A histidine on a loop of the target, a CBS domain-containing protein, sits at the center of this site, where the heavy and light chains of an antibody Fv both reach it.

Target sequence: MNSVNQIMSKNVACVSSSQSIQEAAQLMSQHNVGSIPVVDNSQMKGIITDRDITLRTTAEGRESNTKVSDVMTSHVVSGSPDMSYEEASQMMAQNQIRRLPIVENGQLAGMVALGDLSVNQLSNDSAGSALSNISDQHK

Starting antibody: VH: QVQLVQSGAEVKKPGASVKVSCKAFGYNFEDYFIHWVRQAPGQGLEWVGWIDPLNGKTNYAQKFQGRVTMTRDTSISTAYMELSRLRSDDTAVYYCARERRLEFYFDIWGQGTMVTVSS VL: DIQMTQSPSSVSASVGDRVTIACRASESIGYQLNWYQQRPGKAPQLLIYAAKRLQSGVPSRFSGSGSGTDFTLTINSLQPEDFATYYCQQYSPTSYTFGGGTKLEIK

Modelled complex:
């Protein structure tokens, strides 16, 4: 069975919706990631990205103690643990994302990165499409 | 038991506004987005928008930008949709529906609220 | 905006028949598609999510298939309660577009 449950990262750094964007940025730096899942009481609430933080502090003048819930992206695409590598790769390509949250019954089960799919080489065509689409958007 | 209960039918004249309520029972209101979907008589389903009860953020279909406002009151687990400058083609049943965060499907729907706009 | 085209707009069938309903997206949507059933006078009910995944409590005679732009809902061995209107729906964080519906009528 080629499901994302087999390759997803299960030790995922998270913040709560009431924590500060400073704390979220510190976790991004510590873990060398551009996005952090927002989780309250085991329930996935959204994702906060370095772009979200940049736009809110630099563009809108918000302070570093601003709550994550005020800055985060509330609605992002997600996958399920039984999703195939191909389905996950196609979803990431369609939505132009490099990391896909995996949720089950509202709870964060893990994260899948495009690199994890490419390394396993089980969905090369789908992973290739996702990388190409992300590159186009990042211009 | 999990359910969404909507306010009763409304009859309005063109140019008026209507505000429909959707009260949630049996679940944590902030764990689900609330969507509004309408259906004109004999027609298909049309998405109006969503509200995030956690922070009040909204997203509206382009067709309704400038005429729709979605709000919520978390203390009574209730979402609201207000549609202004009503026209006869706004006559429809308006449904609320919930989506567990990031699952992208509507598992529970309200019973619908008929809004009739006539001269 | 993504447009969703359903075909046929209506179909007549008998109990026990196999029925196939098609849905086409104006651009690739991957697997981001749901199917709903609406009985007369009732709110819609979810049947299929993520193109092919059966919602809990939905009979196994329902199945979904497809990806990209072309999707199919299949109902094997129709039952009397299956005579309803069926809608496909594409989704993204900012866009939820329904197809025009397919009315399934008793022959």
């Amino acid at each position: 069975m080629n499901s994302v449950n087999q390759i997803m990262s299960k030790n995922v750094a998270c913040v709560s919706s009431s924590q500060s964007i400073q704390e979220a940025a510190q976790l991004m730096s510590q873990h060398n990631v551009g996005s952090i899942p927002v989780v309250d009481n085991s329930q996935m609430k959204g994702i906060i990205t370095d772009r979200d933080i940049t736009l809110r502090t630099t563009a809108e003048g918000r302070e570093s103690n601003t709550k994550v819930s005020d800055v985060m992206t509330s609605h992002v695409v997600s996958g399920s643990p039984d999703m195939s590598y191909e389905e996950a790769s196609q979803m990431m390509a369609q939505n132009q994302i490099r990391r896909l949250p995996i949720v089950e019954n509202g709870q964060l089960a893990g994260m899948v990165a495009l690199g994890d799919l490419s390394v396993n080489q089980l969905s090369n065509d789908s992973a290739g499409s996702a990388l190409s689409n992300i590159s186009d958007q990042h211009k | 038991q999990v359910q969404l209960v909507q306010s009763g039918a409304e009859v309005k004249k063109p140019g008026a506004s209507v505000k429909v309520s959707c009260k949630a029972f049996g679940y944590n209101f902030e764990d689900y987005f609330i969507h509004w979907v309408r259906q004109a008589p004999g027609q298909g389903l049309e998405w109006v928008g969503w509200i995030d009860p956690l922070n009040g953020k909204t997203n509206y279909a382009q067709k309704f930008q400038g005429r729709v406002t979605m709000t919520r009151d978390t203390s009574i687990s209730t979402a609201y949709m207000e549609l202004s400058r009503l026209r006869s083609d706004d006559t429809a049943v308006y449904y609320c529906a919930r989506e567990r965060r990031l699952e992208f499907y509507f598992d529970i729907w309200g019973q619908g609220t008929m809004v009739t706009v006539s001269s | 905006d993504i447009q969703m085209t359903q075909s046929p707009s209506s179909v007549s069938a008998s109990v026990g028949d196999r029925v196939t309903i098609a849905c086409r997206a104006s651009e690739s949507i991957g697997y981001q598609l749901n199917w709903y059933q609406q009985r007369p006078g009732k709110a819609p009910q979810l049947l299929i999510y993520a193109a092919k995944r059966l919602q809990s409590g939905v009979p196994s005679r329902f199945s979904g298939s497809g990806s990209g732009t072309d999707f199919t809902l299949t109902i094997n061995s129709l039952q009397p309660e299956d005579f309803a209107t069926y809608y496909c729906q594409q989704y993204s964080p900012t866009s939820y577009t329904f197809g025009g519906g397919t009315k399934l009528e008793i022959k």

Every structure and outcome here is a computed estimate, plausible but never measured. Residues are numbered sequentially along each chain, not by an antibody scheme.

The histidine, His75, is surrounded by side chains that include heavy-chain Phe33, Trp50, Glu99 and Phe104. On one flank, the heavy chain meets target Lys45. On the other, the light chain meets target Asp82 and a helix carrying Glu87 and Asn95. Each variant is compared with the baseline, the best design so far, which at first is the starting antibody.

With heavy-chain L54K and light-chain R53K, predicted affinity falls sharply. In the baseline, Leu54 of CDR-H2 rests against target Lys45, and Arg53 of CDR-L2 forms salt bridges with target Asp82 and Glu87. A new lysine beside Lys45 could be repelled, but the variant cannot be placed reliably on the target, so this is conjecture. Neither replacement is kept.

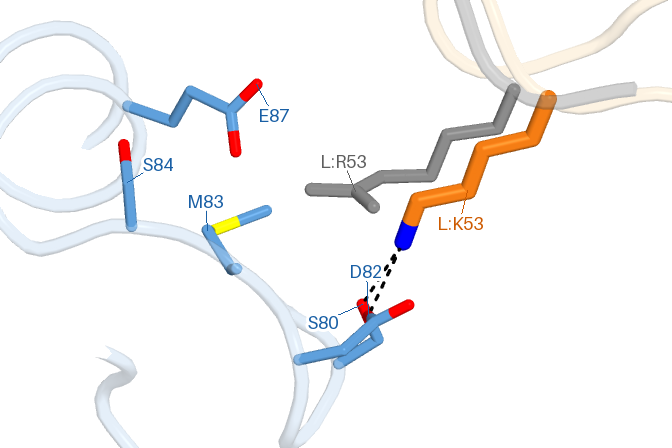
Light-chain R53K near target Asp82 and Glu87, with the old side chain gray, the new one orange and target residues blue. Only one of the repeated predictions is pictured each time, with dashes for its possible hydrogen bonds; some don't hold up in repeat predictions, and the text doesn't count them.

Heavy-chain D31L with light-chain Y31W scores below the baseline and is dropped. The CDR-L1 tryptophan keeps the tyrosine's contacts with target Glu87 and Gln90 and also reaches Met83 and Met91. In CDR-H1, leucine lies against target Gln43 and Lys45 but gives up the aspartate's salt bridge to that lysine. The lost charge pair may outweigh the broader packing.

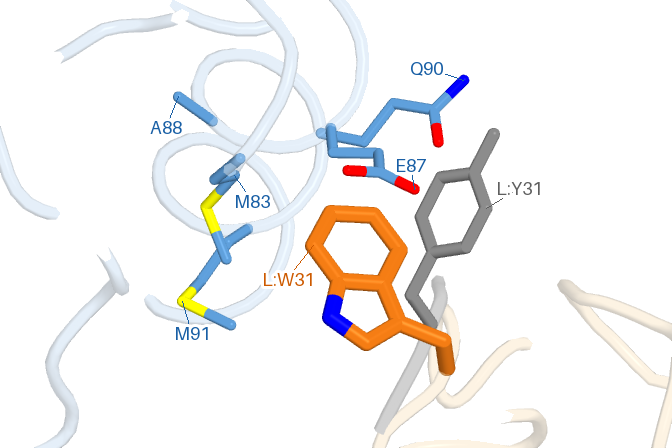
Light-chain Y31W beside target Met83, Glu87, Gln90 and Met91.

Heavy-chain R101N and L102S, both in CDR-H3, are computed to be favorable. Arg101 hydrogen-bonds to the backbone of target Lys45 but brings its own positive charge close to the lysine's. Asparagine keeps that bond without the likely repulsion and also touches target Met44. Ser102 trades the leucine's packing for a hydrogen bond to the backbone of target Val76, while retaining the backbone bond to target Ser78. Either replacement could account for the gain, and both enter the baseline.

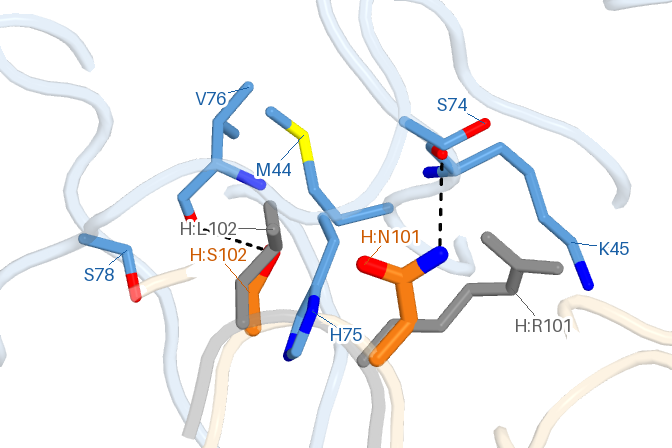
Heavy-chain R101N and L102S among target Met44, Lys45, His75, Val76 and Ser78.

Heavy-chain R100K with E103Q is predicted to be very harmful. Arg100 hydrogen-bonds to target Gln43 and lies along Asn105 and Gly106, whereas lysine finds no lasting partner. Gln103 loses the glutamate's bond to the backbone of target Gly106. Heavy-chain Asn101 and Ser102 also lose hydrogen bonds, suggesting that even conservative replacements can unsettle this loop. The baseline stands.

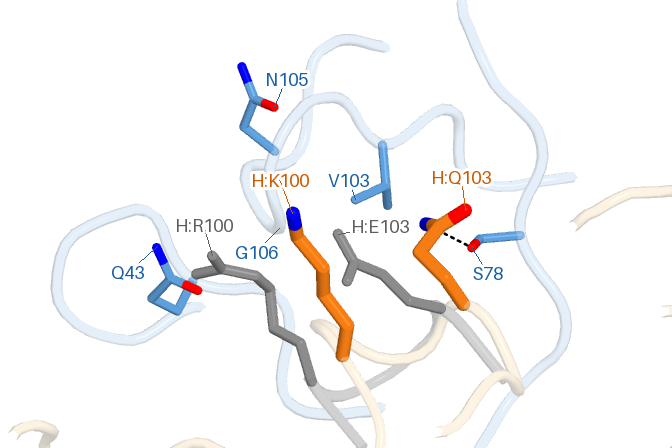
Heavy-chain R100K and E103Q with target Gln43, Ser78, Val103, Asn105 and Gly106.

Combining heavy-chain F33L and S102L lowers predicted affinity greatly, so neither is retained. Leu33 in CDR-H1 still touches target His75 but no longer Ser74, and heavy-chain Trp50 loses its hydrogen bond to His75. Leu102 regains its earlier packing at the cost of the serine's bond to target Val76. A looser fit around the histidine may matter, though the two effects cannot be separated.

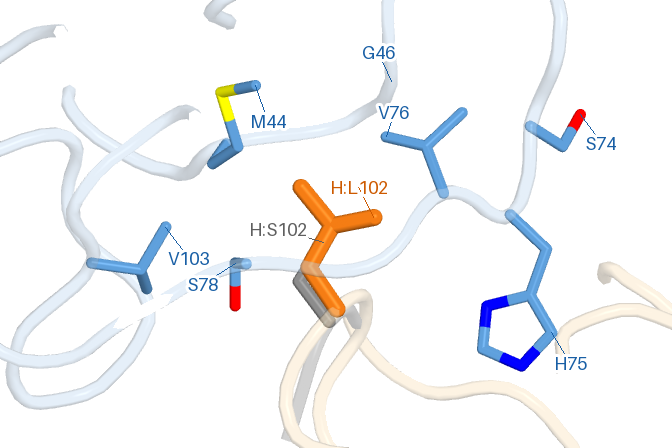
Heavy-chain S102L near target Met44, His75, Val76 and Ser78.

The variant carrying heavy-chain F33T and W50T scores far below the baseline and is set aside. Both original rings press against target His75, and the tryptophan also hydrogen-bonds to it. No dependable binding arrangement emerges with the threonines, which are probably too small to enclose the histidine.

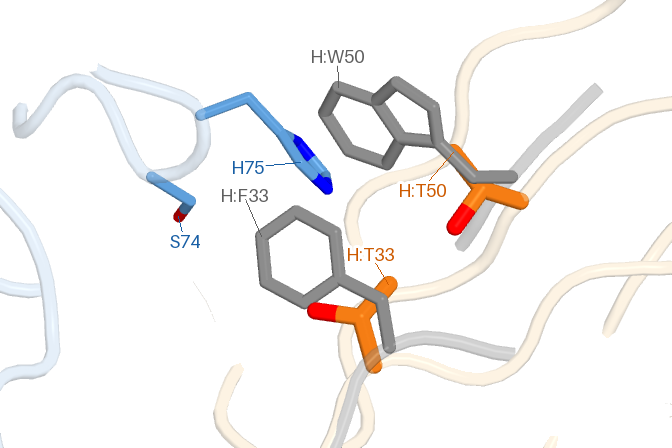
Heavy-chain F33T and W50T beside target Ser74 and His75.

With heavy-chain E30D and F104M, predicted affinity rises, and the pair is carried forward. Position 30 bonds to target Lys45 through its backbone both before and after. In CDR-H3, methionine covers target His75, Val76 and Val77 just as phenylalanine does. Elsewhere, heavy-chain Asp52 gains packing against target Ser74, and heavy-chain Glu103 loses its bond to target Gly106. The flexible methionine may fit more comfortably, but the contacts offer no clear explanation.

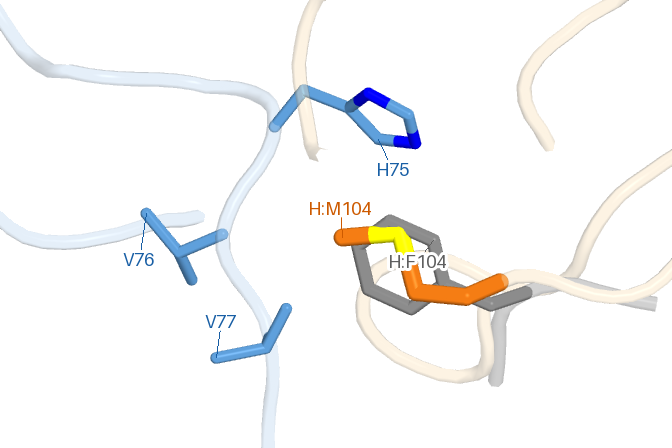
Heavy-chain F104M against target His75, Val76 and Val77.

Heavy-chain E99D with light-chain S92I is computed to be strongly unfavorable. Glu99 hydrogen-bonds to target His75, and aspartate, one carbon shorter, apparently cannot reach. The bond from heavy-chain Trp50 to His75 disappears too. Position 92 in CDR-L3 only grazes the target with either side chain, making the shortened acid the likelier cause. The baseline is unchanged.

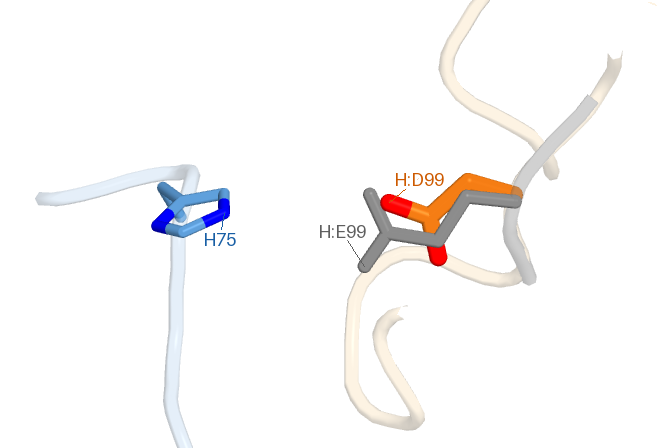
Heavy-chain E99D next to target His75.

Predicted affinity falls steeply with heavy-chain D30Q and M104V, and both are discarded. Gln30 preserves the backbone bond to target Lys45. The short, branched valine, however, only brushes target His75 and Val76 and leaves Val77. Heavy-chain Trp50 and light-chain Pro93 also lose hydrogen bonds to His75, so position 104 seems to need a longer side chain.

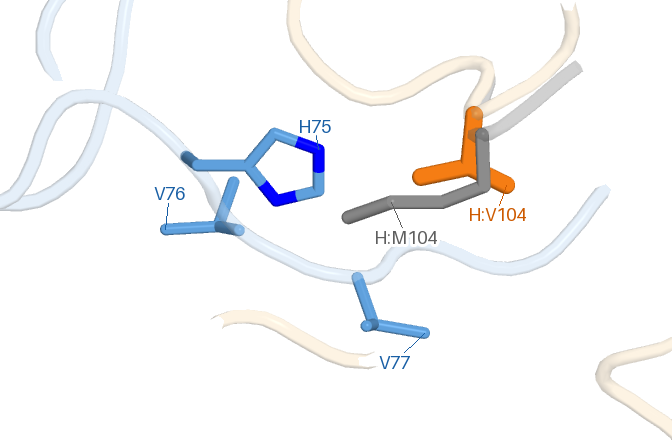
Heavy-chain M104V facing target His75, Val76 and Val77.

Heavy-chain D30V together with light-chain Q32Y scores far below the baseline. Val30 keeps the backbone bond to target Lys45. Tyr32 hydrogen-bonds to target Asn95, as the glutamine does, and adds packing against Val77, Met91 and Gln94. Yet target His75 again loses its bonds to heavy-chain Trp50 and light-chain Pro93. The bulky ring may gain its contacts by displacing the antibody from the histidine. Neither replacement is adopted.

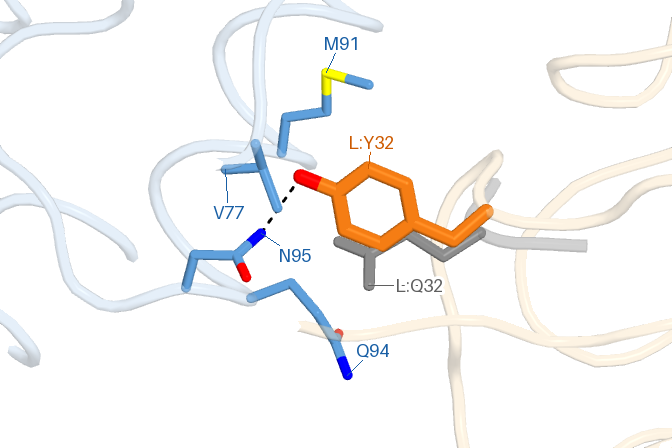
Light-chain Q32Y among target Val77, Met91, Gln94 and Asn95.

The heavy-chain pair F33Q and N55M is predicted to be very harmful and is not kept. Gln33 gains a hydrogen bond to target His75 but loses touch with Ser74. In CDR-H2, Asn55 bonds to target Ser74 and the backbone of Ser69, whereas methionine merely leans on Ser69 and Met72. Heavy-chain Asp52, Leu54 and Lys57 lose contacts as well, so the asparagine may hold its whole loop in position.

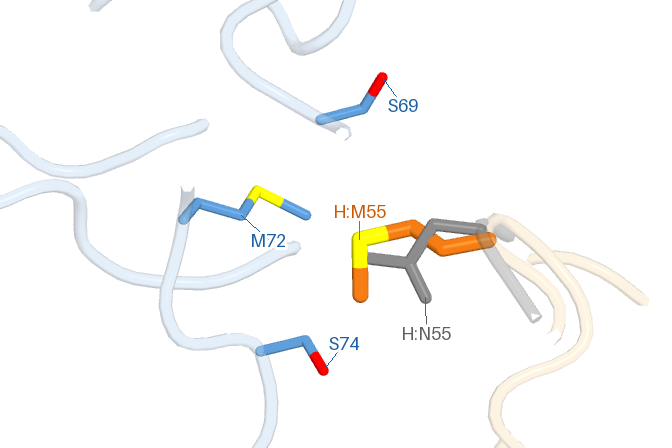
Heavy-chain N55M near target Ser69, Met72 and Ser74.

Light-chain R53Y and S92N bring a large fall in predicted affinity. Tyrosine exchanges the arginine's salt bridges with target Asp82 and Glu87 for a hydrogen bond to Glu87, while position 92 loses its marginal contact with target His75. A neutral ring probably serves this acidic patch less well than a positive charge does. The baseline holds.

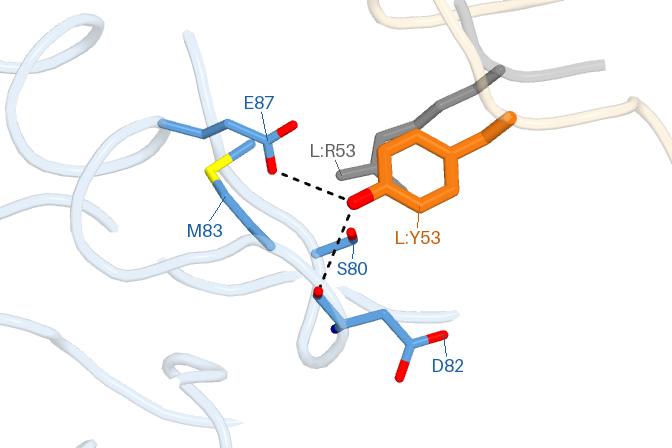
Light-chain R53Y beside target Ser80, Asp82, Met83 and Glu87.

Heavy-chain R100Y plus light-chain S28D is computed to be highly unfavorable and is left behind. In the baseline, Arg100 bonds to the backbone of target Asn105, and Ser28 uses its own backbone to bond to target Gln94. The variant yields no trustworthy model of the complex, so its contacts cannot tell us which replacement is responsible.

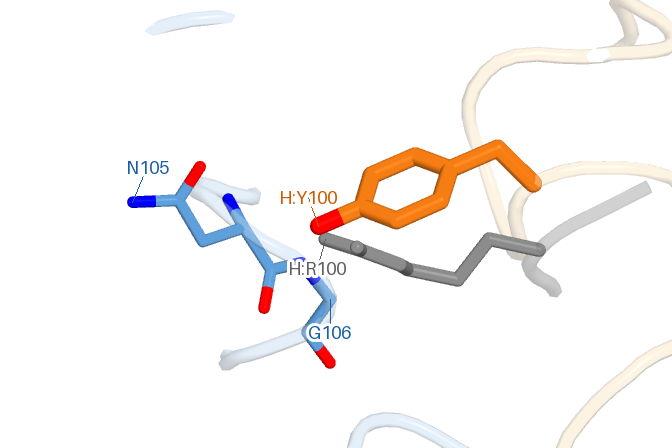
Heavy-chain R100Y with target Asn105 and Gly106.

Heavy-chain D30M with light-chain I29A scores above the baseline and replaces it. Met30 keeps the backbone bond to target Lys45, and Ala29, like the isoleucine, only skims target Gln94. Heavy-chain Ser102 loses its bond to target Val76. These contacts do not explain the improvement.

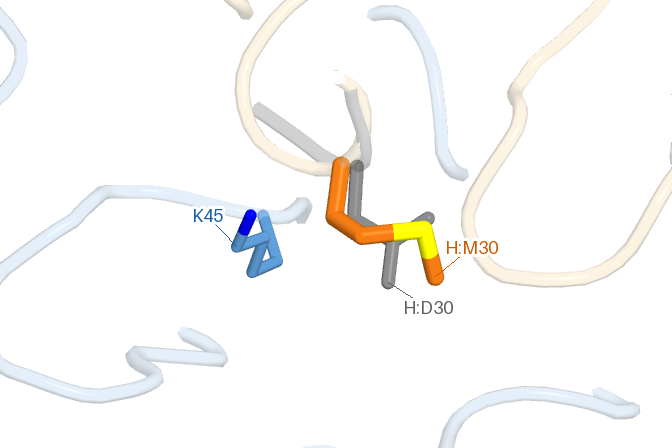
Heavy-chain D30M next to target Lys45.

With heavy-chain F33P and light-chain Q32P, predicted affinity falls sharply, and the baseline stays. The replacements remove the ring lying against target Ser74 and His75 and the amide that bonds to target Asn95. Proline also restricts the backbone and may distort both loops, although the modelled complex is too uncertain to confirm this.

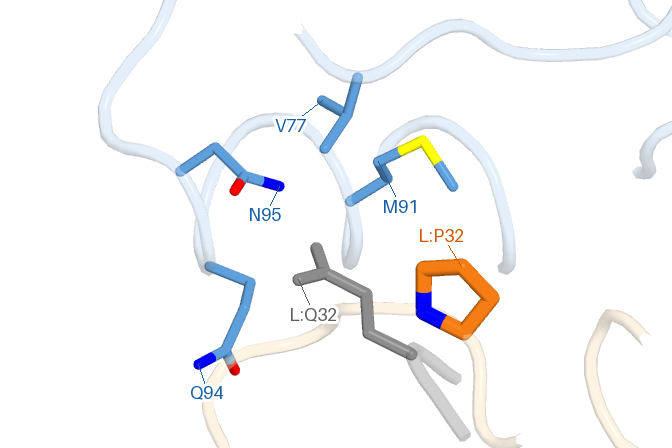
Light-chain Q32P, laid onto the baseline's pose, near target Val77, Met91, Gln94 and Asn95.

The best design overall carries heavy-chain E30M, R101N, L102S and F104M with light-chain I29A. Its predicted affinity is far above that of the starting antibody, and its interface is modelled with confidence.

Final antibody: VH: QVQLVQSGAEVKKPGASVKVSCKAFGYNFMDYFIHWVRQAPGQGLEWVGWIDPLNGKTNYAQKFQGRVTMTRDTSISTAYMELSRLRSDDTAVYYCARERNSEMYFDIWGQGTMVTVSS VL: DIQMTQSPSSVSASVGDRVTIACRASESAGYQLNWYQQRPGKAPQLLIYAAKRLQSGVPSRFSGSGSGTDFTLTINSLQPEDFATYYCQQYSPTSYTFGGGTKLEIK

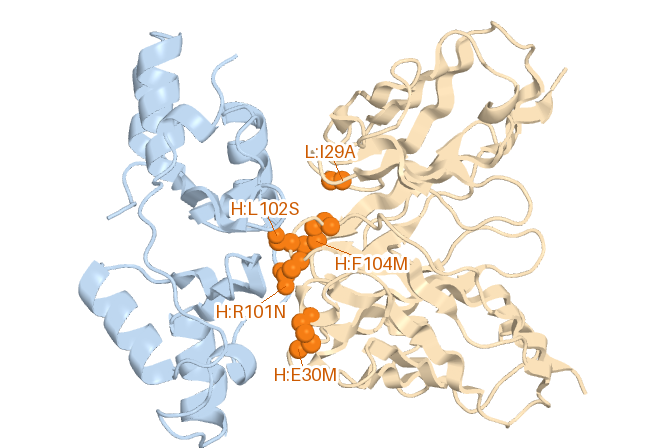
The whole final complex, with the target pale blue, the antibody pale orange and side chains that differ from the start as orange spheres.

The predictions favor a binder that closely surrounds target His75. On the heavy chain, that means aromatic rings at 33 and 50, a glutamate long enough to reach from 99, and a sizable hydrophobic side chain such as methionine at 104. Near target Lys45, they favor heavy-chain Asp31 for its salt bridge and uncharged residues at 54 and 101, with a small polar serine at 102. Heavy-chain Asn55 and Arg100 and light-chain Gln32 supply hydrogen bonds farther out, while light-chain Arg53 matches the target's acidic Asp82 and Glu87. Heavy-chain position 30 keeps its backbone bond with every side chain tried.

The predictions disfavor shrinking the side chains around the histidine, placing positive charge beside target Lys45, giving up salt bridges, and putting proline at contact positions. Extra packing tends to score poorly when established polar bonds are lost along with it. Because every variant changes two residues, each preference at a single position remains an inference.